# Designing an antibody Fv against a Paracoccaceae lysozyme inhibitor domain

An aspartate, flanked by a pair of basic antibody side chains, stood out at the binding site on this C-type lysozyme inhibitor domain-containing protein from Paracoccaceae. All structures and binding effects described here were predicted, and none was measured.

Target sequence: MRYLLLSLLLATPALAESQRDGFTCAVLRSCDLQGTCTEGGEGFDLAFLGGGLEVAMNGDHLSPVYDGVLQTAAWESAGRIYQLRFTGDGAGLLTASPVEGSADEAALMTIHCSPE

Starting Fv: VH: DVQLQESGPSLVKPSQTLSLTCSVTGDSIDNKIWSWIRKFPGNRLEYMGYVFNPDLNGYNPSLKSRISITRDTSKNQYYLDLNSVTTEDTATYYCANLKRSYWGQGTLVTVSA VL: DIVLTQSPATLSVTPGNSVSLSCRASQSVSNRLHWYQQKSHESPRLLIKAASTRLSGIPSRFSGSGSGTDFTLSINSVETEDFGMYFCQQNFGPHITFGGGTKLEIK

Folding the sequences together gives this model.
């Protein structure tokens, strides 16, 4: 009598990425609270997997909670807290503020995400 | 094997709406990004837009006023509607998933009076 | 929109020789540039993603290089099955765009 051994293999990050579709996001404009704005900026990547959101930013890989009704998420990367809201048609708003420090150091960005 | 197949009219009159269907077999369209691309006479490619689950879509700004891309997961299909067409919309239309390199065979649509 | 300019428009080559196809972007696209092949009566096929990453099943004679605004697809020792159209495509900017294409034809 041979017992069937069931091996549970957890998906590695690389296998999970290959099984999902993602977006590449560009920062179009970034403004500080003094009203100083710059065009462009470093991009980041998003993917949806199993109803959740994954973020690749600043060399970090993050799995923030995604609110599908409000189309929002928040995460920490490189000493900043980011808040994302999708506004439709691939566009979004992204705020960044320091984990510790003054809210006066916050930035507001417009972004656009395109299919990978 | 995943297969994509475009279907719809091959001839549309100016000012009408061009409606195409992409039927997907071999995989669920849910949680994936599905695009429409067209190729004009002279071999120029234009990305038209995409639809994604649950509530994300995106359109080429030059088409945004007259394009809609939608889906029906129960039929495993997604759709292109392009309003107010002109002869400049004559092209071969492809449905595709770009990341996975899935493409339909393409369907030629001619816009002519 | 980010404009991708491909040159030359047509490239005539004898099989066995090597060629390079150029794609220039109107502004930086980082490494978010991709190369497609489209043979007659076929759908486009992705060859190279992210400027230099060859997809599985693509022959090693194909290679990509460049970043920012200036990109090259190289084909070493062109084979008869390589003739057709080649397109670059970017997805860094707010909207996906394609280049105008290079037709690779037999000399």
């Amino acid at each position: 009598m041979r017992y069937l051994l069931l091996s549970l293999l957890l998906a590695t990050p690389a296998l999970a990425e290959s099984q999902r579709d993602g977006f590449t996001c560009a920062v179009l404009r970034s403004c500080d609270l003094q009203g100083t704005c710059t065009e462009g900026g470093e991009g980041f990547d998003l993917a949806f997997l199993g109803g959740g959101l994954e973020v690749a930013m600043n060399g970090d890989h993050l799995s923030p909670v995604y609110d599908g009704v409000l189309q929002t998420a928040a995460w920490e990367s490189a000493g900043r807290i980011y808040q994302l809201r999708f506004t439709g048609d691939g566009a979004g708003l992204l705020t960044a503020s320091p984990v510790e420090g003054s809210a006066d150091e916050a930035a507001l960005m417009t972004i656009h995400c395109s299919p990978e | 094997d995943v297969q994509l197949q475009e279907s719809g009219p091959s001839l549309v009159k100016p000012s009408q709406t061009l409606s195409l269907t992409c039927s997907v077999t071999g995989d669920s369209i849910d949680n994936k990004i599905w695009s429409w691309i067209r190729k004009f006479p002279g071999n120029r490619l234009e990305y038209m837009g995409y639809v994604f689950n649950p509530d994300l879509n995106g359109y080429n700004p030059s088409l945004k006023s007259r394009i809609s891309i939608t889906r029906d997961t129960s039929k495993n299909q997604y759709y292109l509607d392009l309003n107010s067409v002109t002869t400049e919309d004559t092209a071969t239309y492809y449905c595709a998933n770009l990341k996975r390199s899935y493409w339909g065979q393409g369907t030629l649509v001619t816009v002519s009076a | 929109d980010i404009v991708l300019t491909q040159s030359p428009a047509t490239l005539s080559v004898t099989p066995g020789n090597s060629v390079s196809l150029s794609c220039r972007a109107s502004q930086s696209v980082s490494n978010r540039l991709h190369w497609y092949q489209q043979k007659s009566h076929e759908s486009p096929r992705l060859l190279i993603k992210a400027a230099s990453t060859r997809l599985s099943g693509i022959p090693s004679r194909f290679s990509g290089s460049g970043s920012g605004t200036d990109f090259t697809l190289s084909i070493n020792s062109v084979e008869t099955e390589d003739f057709g159209m080649y397109f670059c495509q970017q997805n860094f900017g707010p909207h996906i765009t394609f280049g105008g294409g290079t037709k690779l034809e037999i000399k």

Numbering is sequential along each chain. Binder residues are marked heavy or light, and all others belong to the target.

That aspartate, D21, initially met heavy K99 and R100. Nearby, heavy I33, Y50 and F52 covered a hydrophobic patch formed by F23, F48 and P115. Each candidate was built on the best design so far, called the reference, and compared with it.

## 1. Heavy N31A + heavy L98S + light G93N

Heavy N31 grazed D21, heavy L98 grazed E116, and the light G93 backbone hydrogen-bonded to S114. The candidate was predicted to bind worse.

Heavy A31 made no steady contact, and light N93 rested against A26 instead of bonding to S114. Heavy S98 gained a hydrogen bond to D21, but heavy N97 and R100 lost their bonds to it. That may have been a poor trade, although no substitution was isolated.

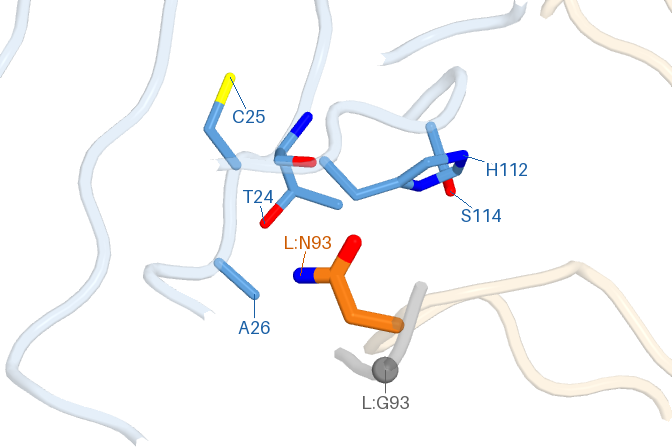
Light G93N near A26 and S114, with the old side chain gray, the new one orange and target residues blue. These views use one predicted model apiece and draw its polar contacts as dashes; the description keeps to bonds found in a majority of the models.

## 2. Heavy K99Y

Heavy K99 lay against R20 and D21 and hydrogen-bonded to the E17 and R20 backbones. With tyrosine, predicted binding was much weaker. The ring contacted R20, D21 and E116 but made neither bond, suggesting that packing could not replace a charged donor in this acidic region.

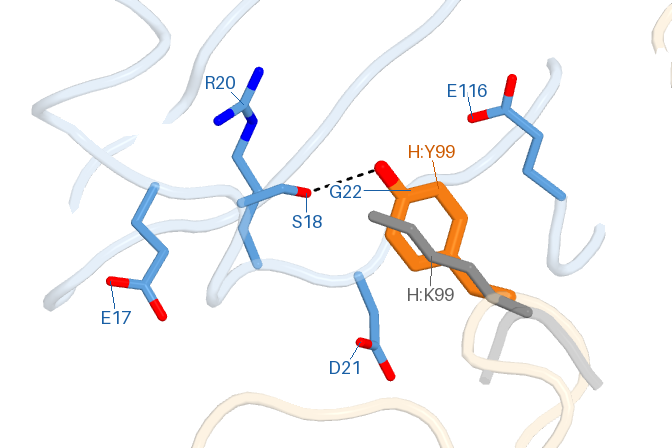
Heavy K99Y with E17, R20, D21 and E116.

## 3. Heavy D30E + heavy D55R + light F92K

Heavy D30 had no steady contact, while heavy D55 brushed Q71 and light F92 brushed A26. This combination outperformed the reference in silico and replaced it.

Heavy R55 packed against Q71 and F86, hydrogen-bonded to the L70 backbone, and used its own backbone to bond with Q71 and G88. Heavy N57 gained a bond to the D89 backbone, while light R32 lost its salt bridge to D45. Neither heavy E30 nor light K92 held a contact, so the arginine's reach plausibly helped despite the nearby positive R85, though it was never introduced alone.

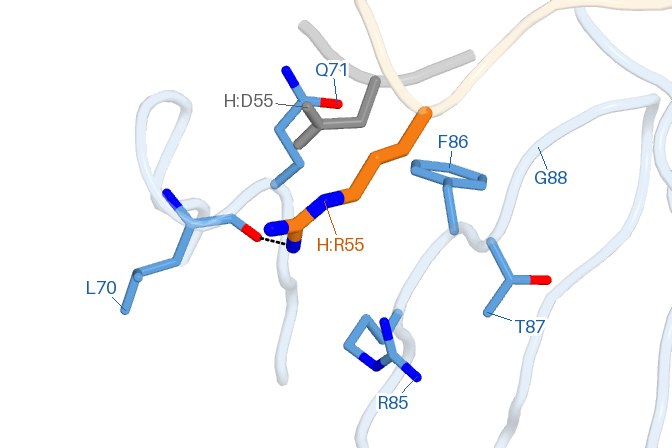
Heavy D55R near L70, Q71, R85 and F86, with the old binder laid onto the new pose.

## 4. Heavy K32R

In the new reference, heavy K32 only skimmed D21. Predicted affinity decreased with arginine, which kept the charge and lightly touched Q19 and D21. The contacts did not explain the loss.

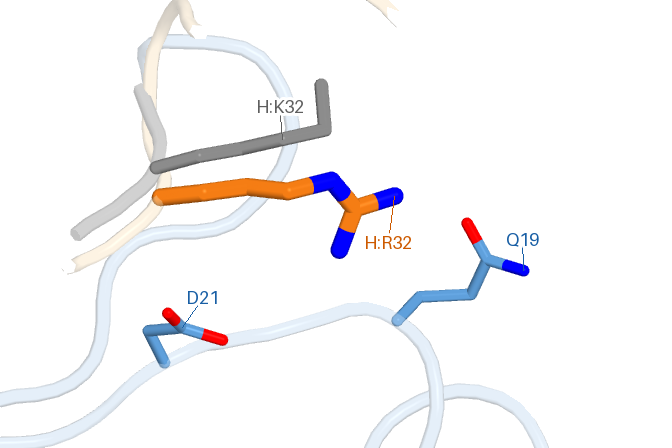
Heavy K32R beside Q19 and D21.

## 5. Heavy I33V

Heavy I33 sat against D21, F23 and P115, its backbone bonded to D21. Valine scored above the reference and was carried forward. It preserved those contacts, while heavy N31 gained packing and a hydrogen bond at G50. The smaller branched side chain may have let CDR-H1 settle more comfortably.

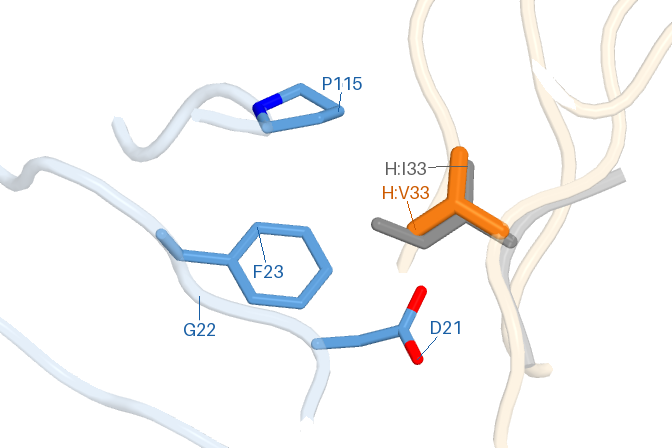
Heavy I33V with D21, F23 and P115.

## 6. Heavy R55P

Heavy R55 bonded with V69, L70, Q71 and G88 and lay against F86 and T87. Proline was predicted to bind far worse. Only packing against Q71 remained at this position, probably because proline lacks both arginine's long, hydrogen-donating side chain and a backbone NH.

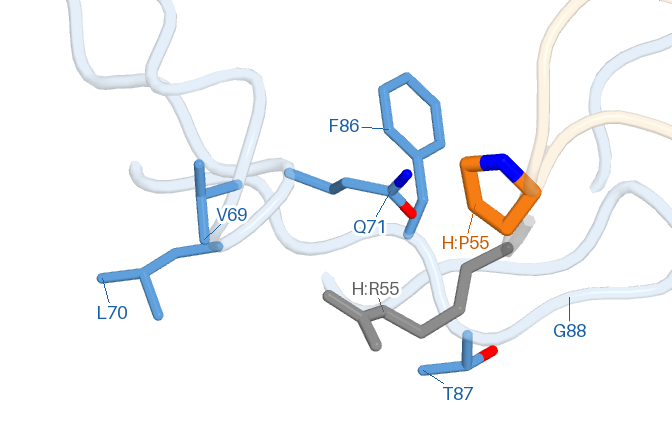
Heavy R55P among V69, L70, Q71 and G88.

## 7. Heavy G58R

Heavy G58, in CDR-H2, made glancing contact with D89 and G90. Predicted affinity decreased sharply. Arginine packed against both and hydrogen-bonded to H112, but heavy N31 lost its hold on G50. The added bulk may have shifted the binder, outweighing the local gains.

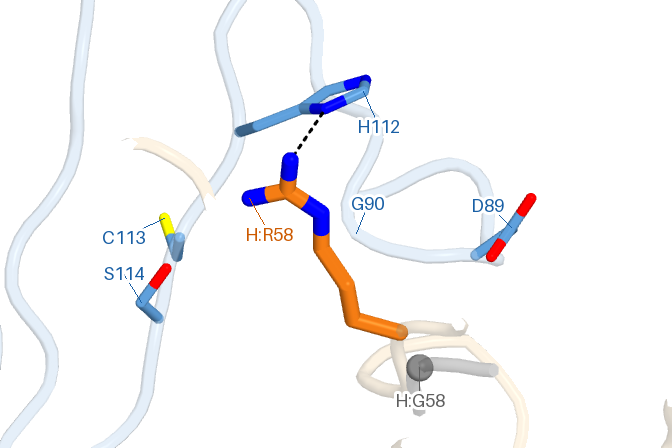
Heavy G58R near D89, G90 and H112.

## 8. Heavy F52I + heavy P54T + heavy G58F

Heavy F52 rested on F23 and F48, heavy P54 grazed Q71, and heavy G58 skimmed D89 and G90. The candidate scored far below the reference.

Heavy I52 kept its hydrophobic partners, heavy T54 had no steady contact, and heavy F58 leaned on D89. The heavy N31 contacts with G50 disappeared, as did the heavy R55 backbone bond to Q71. Bulk at heavy 58 was again a possible cause, but the other substitutions could have contributed.

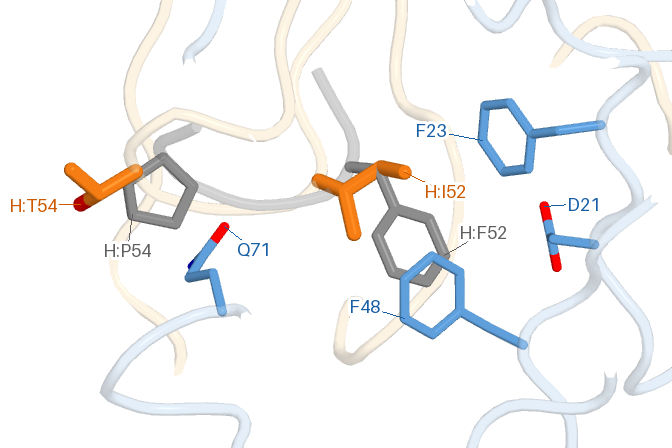
Heavy F52I + heavy P54T with F23, F48 and Q71.

## 9. Heavy K32S

Heavy K32 had only marginal contact with Q19 and D21. Serine made predicted binding much weaker. It still brushed D21, but heavy V33 lost its backbone bond there and heavy N31 left G50. Since arginine also fell short, lysine may have supported the loop's shape through more than charge.

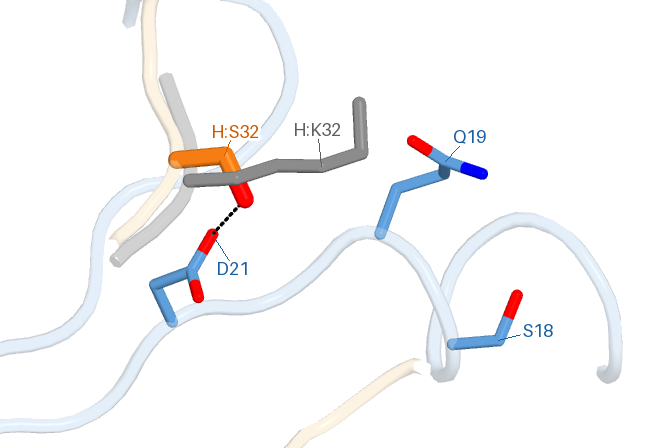
Heavy K32S beside S18, Q19 and D21.

## 10. Heavy K99E + heavy R100M + light H95Y

Heavy K99 and R100 formed salt bridges with E17 and D21, respectively, and bonded to nearby target backbone. Light H95 grazed H112. In silico, the candidate underperformed by a wide margin.

Neither new heavy residue held a contact, while light Y95 still just reached H112. Stripping positive charge from CDR-H3 and adding a carboxylate near acidic residues was the likeliest explanation.

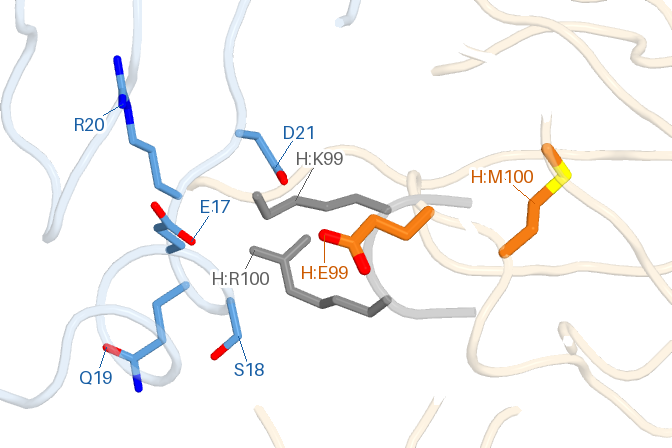
Heavy K99E + heavy R100M with E17, S18, R20 and D21.

## 11. Heavy N57S

Heavy N57 paired backbone to backbone with D89 and G90, and its side chain bonded to the D89 backbone. The candidate was predicted to bind worse. Serine kept the pairing but lost the side-chain bond, presumably because its hydroxyl could not reach as far as the amide.

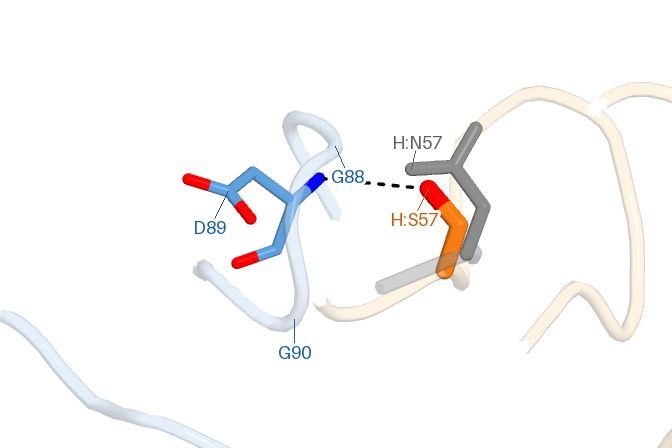
Heavy N57S alongside G88, D89 and G90.

## 12. Heavy G58S

Heavy G58 lay just within reach of D89 and G90. Serine scored below the reference. It added a faint contact with H112, while packing was lost between heavy N31 and G50 and between heavy R55 and T87. The penalty was milder than arginine's, consistent with a position that tolerated bulk poorly.

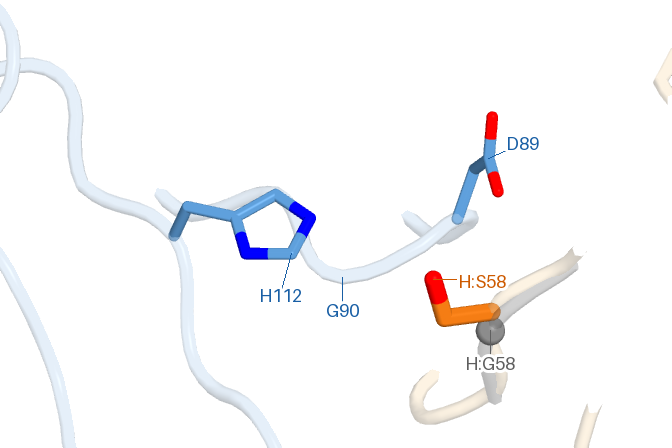
Heavy G58S near D89, G90 and H112.

## 13. Heavy N31S + heavy R55A + heavy N57S

Heavy N31 contacted G50, heavy R55 bridged the segments around Q71 and F86, and heavy N57 bonded with D89 and G90. Predicted affinity decreased greatly.

Heavy S31 made a backbone bond with D21. Heavy A55 still touched Q71 and F86 but made no hydrogen bonds, and heavy S57 retained only the G90 bond. These CDR-H2 losses probably mattered, given the earlier single substitutions at both positions.

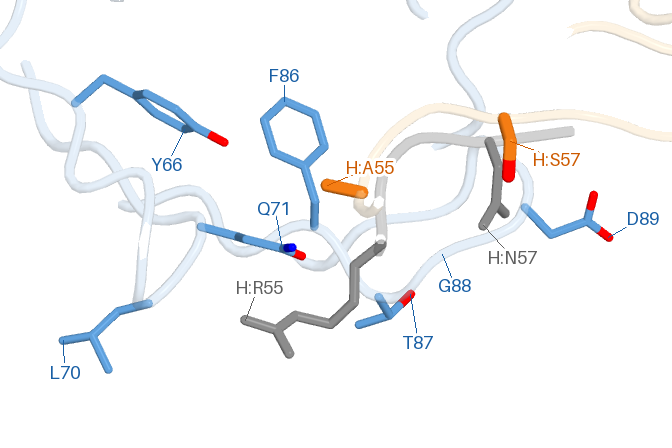
Heavy R55A + heavy N57S with L70, Q71, F86 and D89.

## 14. Heavy N53Q

Heavy N53 rested against Q71. Predicted binding was stronger with glutamine, and this candidate became the reference. Heavy Q53 hydrogen-bonded to Y66 and Q71 and packed against Y66, while heavy R55 gained a side-chain bond to Q71. The extra methylene apparently brought the amide within bonding range.

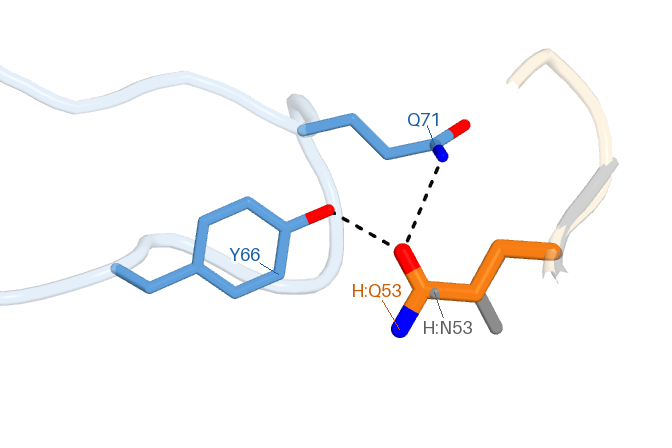
Heavy N53Q with Y66 and Q71.

## 15. Heavy N31R + heavy Y59F + heavy K99Q

Heavy N31 touched G50, heavy Y59 engaged D89, and heavy K99 bonded with E17 and the R20 backbone. The candidate was predicted to bind much worse.

Heavy R31 only grazed D21 and G51, whereas heavy F59 preserved the D89 contacts. Heavy Q99 turned to D21 and the E116 backbone. Losing the E17 salt bridge was a plausible cause, though its effect could not be separated from the rest.

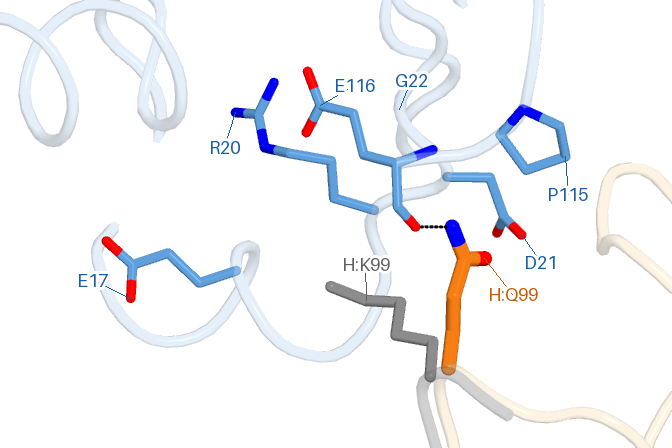
Heavy K99Q near E17, R20, D21 and E116.

## What this target wants from a binder

Candidate 14 was the best overall, carrying heavy D30E + heavy I33V + heavy N53Q + heavy D55R + light F92K. It was predicted to bind far better than the start, with a confidently modelled interface.

Final Fv: VH: DVQLQESGPSLVKPSQTLSLTCSVTGDSIENKVWSWIRKFPGNRLEYMGYVFQPRLNGYNPSLKSRISITRDTSKNQYYLDLNSVTTEDTATYYCANLKRSYWGQGTLVTVSA VL: DIVLTQSPATLSVTPGNSVSLSCRASQSVSNRLHWYQQKSHESPRLLIKAASTRLSGIPSRFSGSGSGTDFTLSINSVETEDFGMYFCQQNKGPHITFGGGTKLEIK

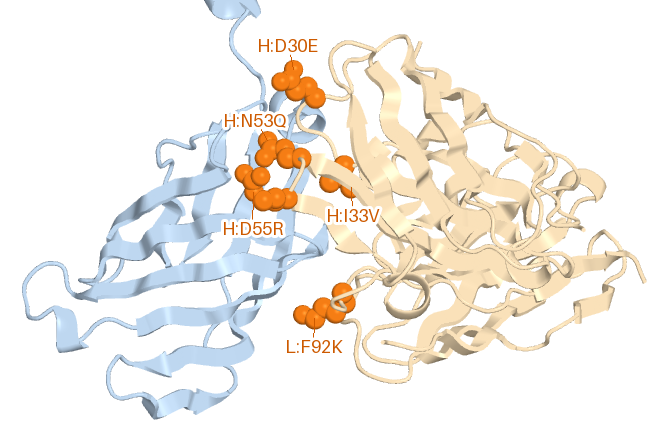
The final complex, with the target pale blue, the binder pale orange and side chains that differ from the start as orange spheres.

The predictions favored positive side chains at heavy 99 and 100, facing E17 and D21. Over F23, F48 and P115, they preferred valine to isoleucine at heavy 33, alongside the retained hydrophobic heavy Y50, F52 and L56. In CDR-H2, they favored polar side chains long enough to reach their partners: heavy Q53 for Y66 and Q71, heavy R55 for Q71 and the L70 backbone, and heavy N57 for the D89 backbone.

They disfavored removing CDR-H3's positive charge, shortening heavy 55 or 57, and replacing heavy K32 or G58. Those last positions hardly touched the target, yet every candidate that changed them had weaker predicted binding.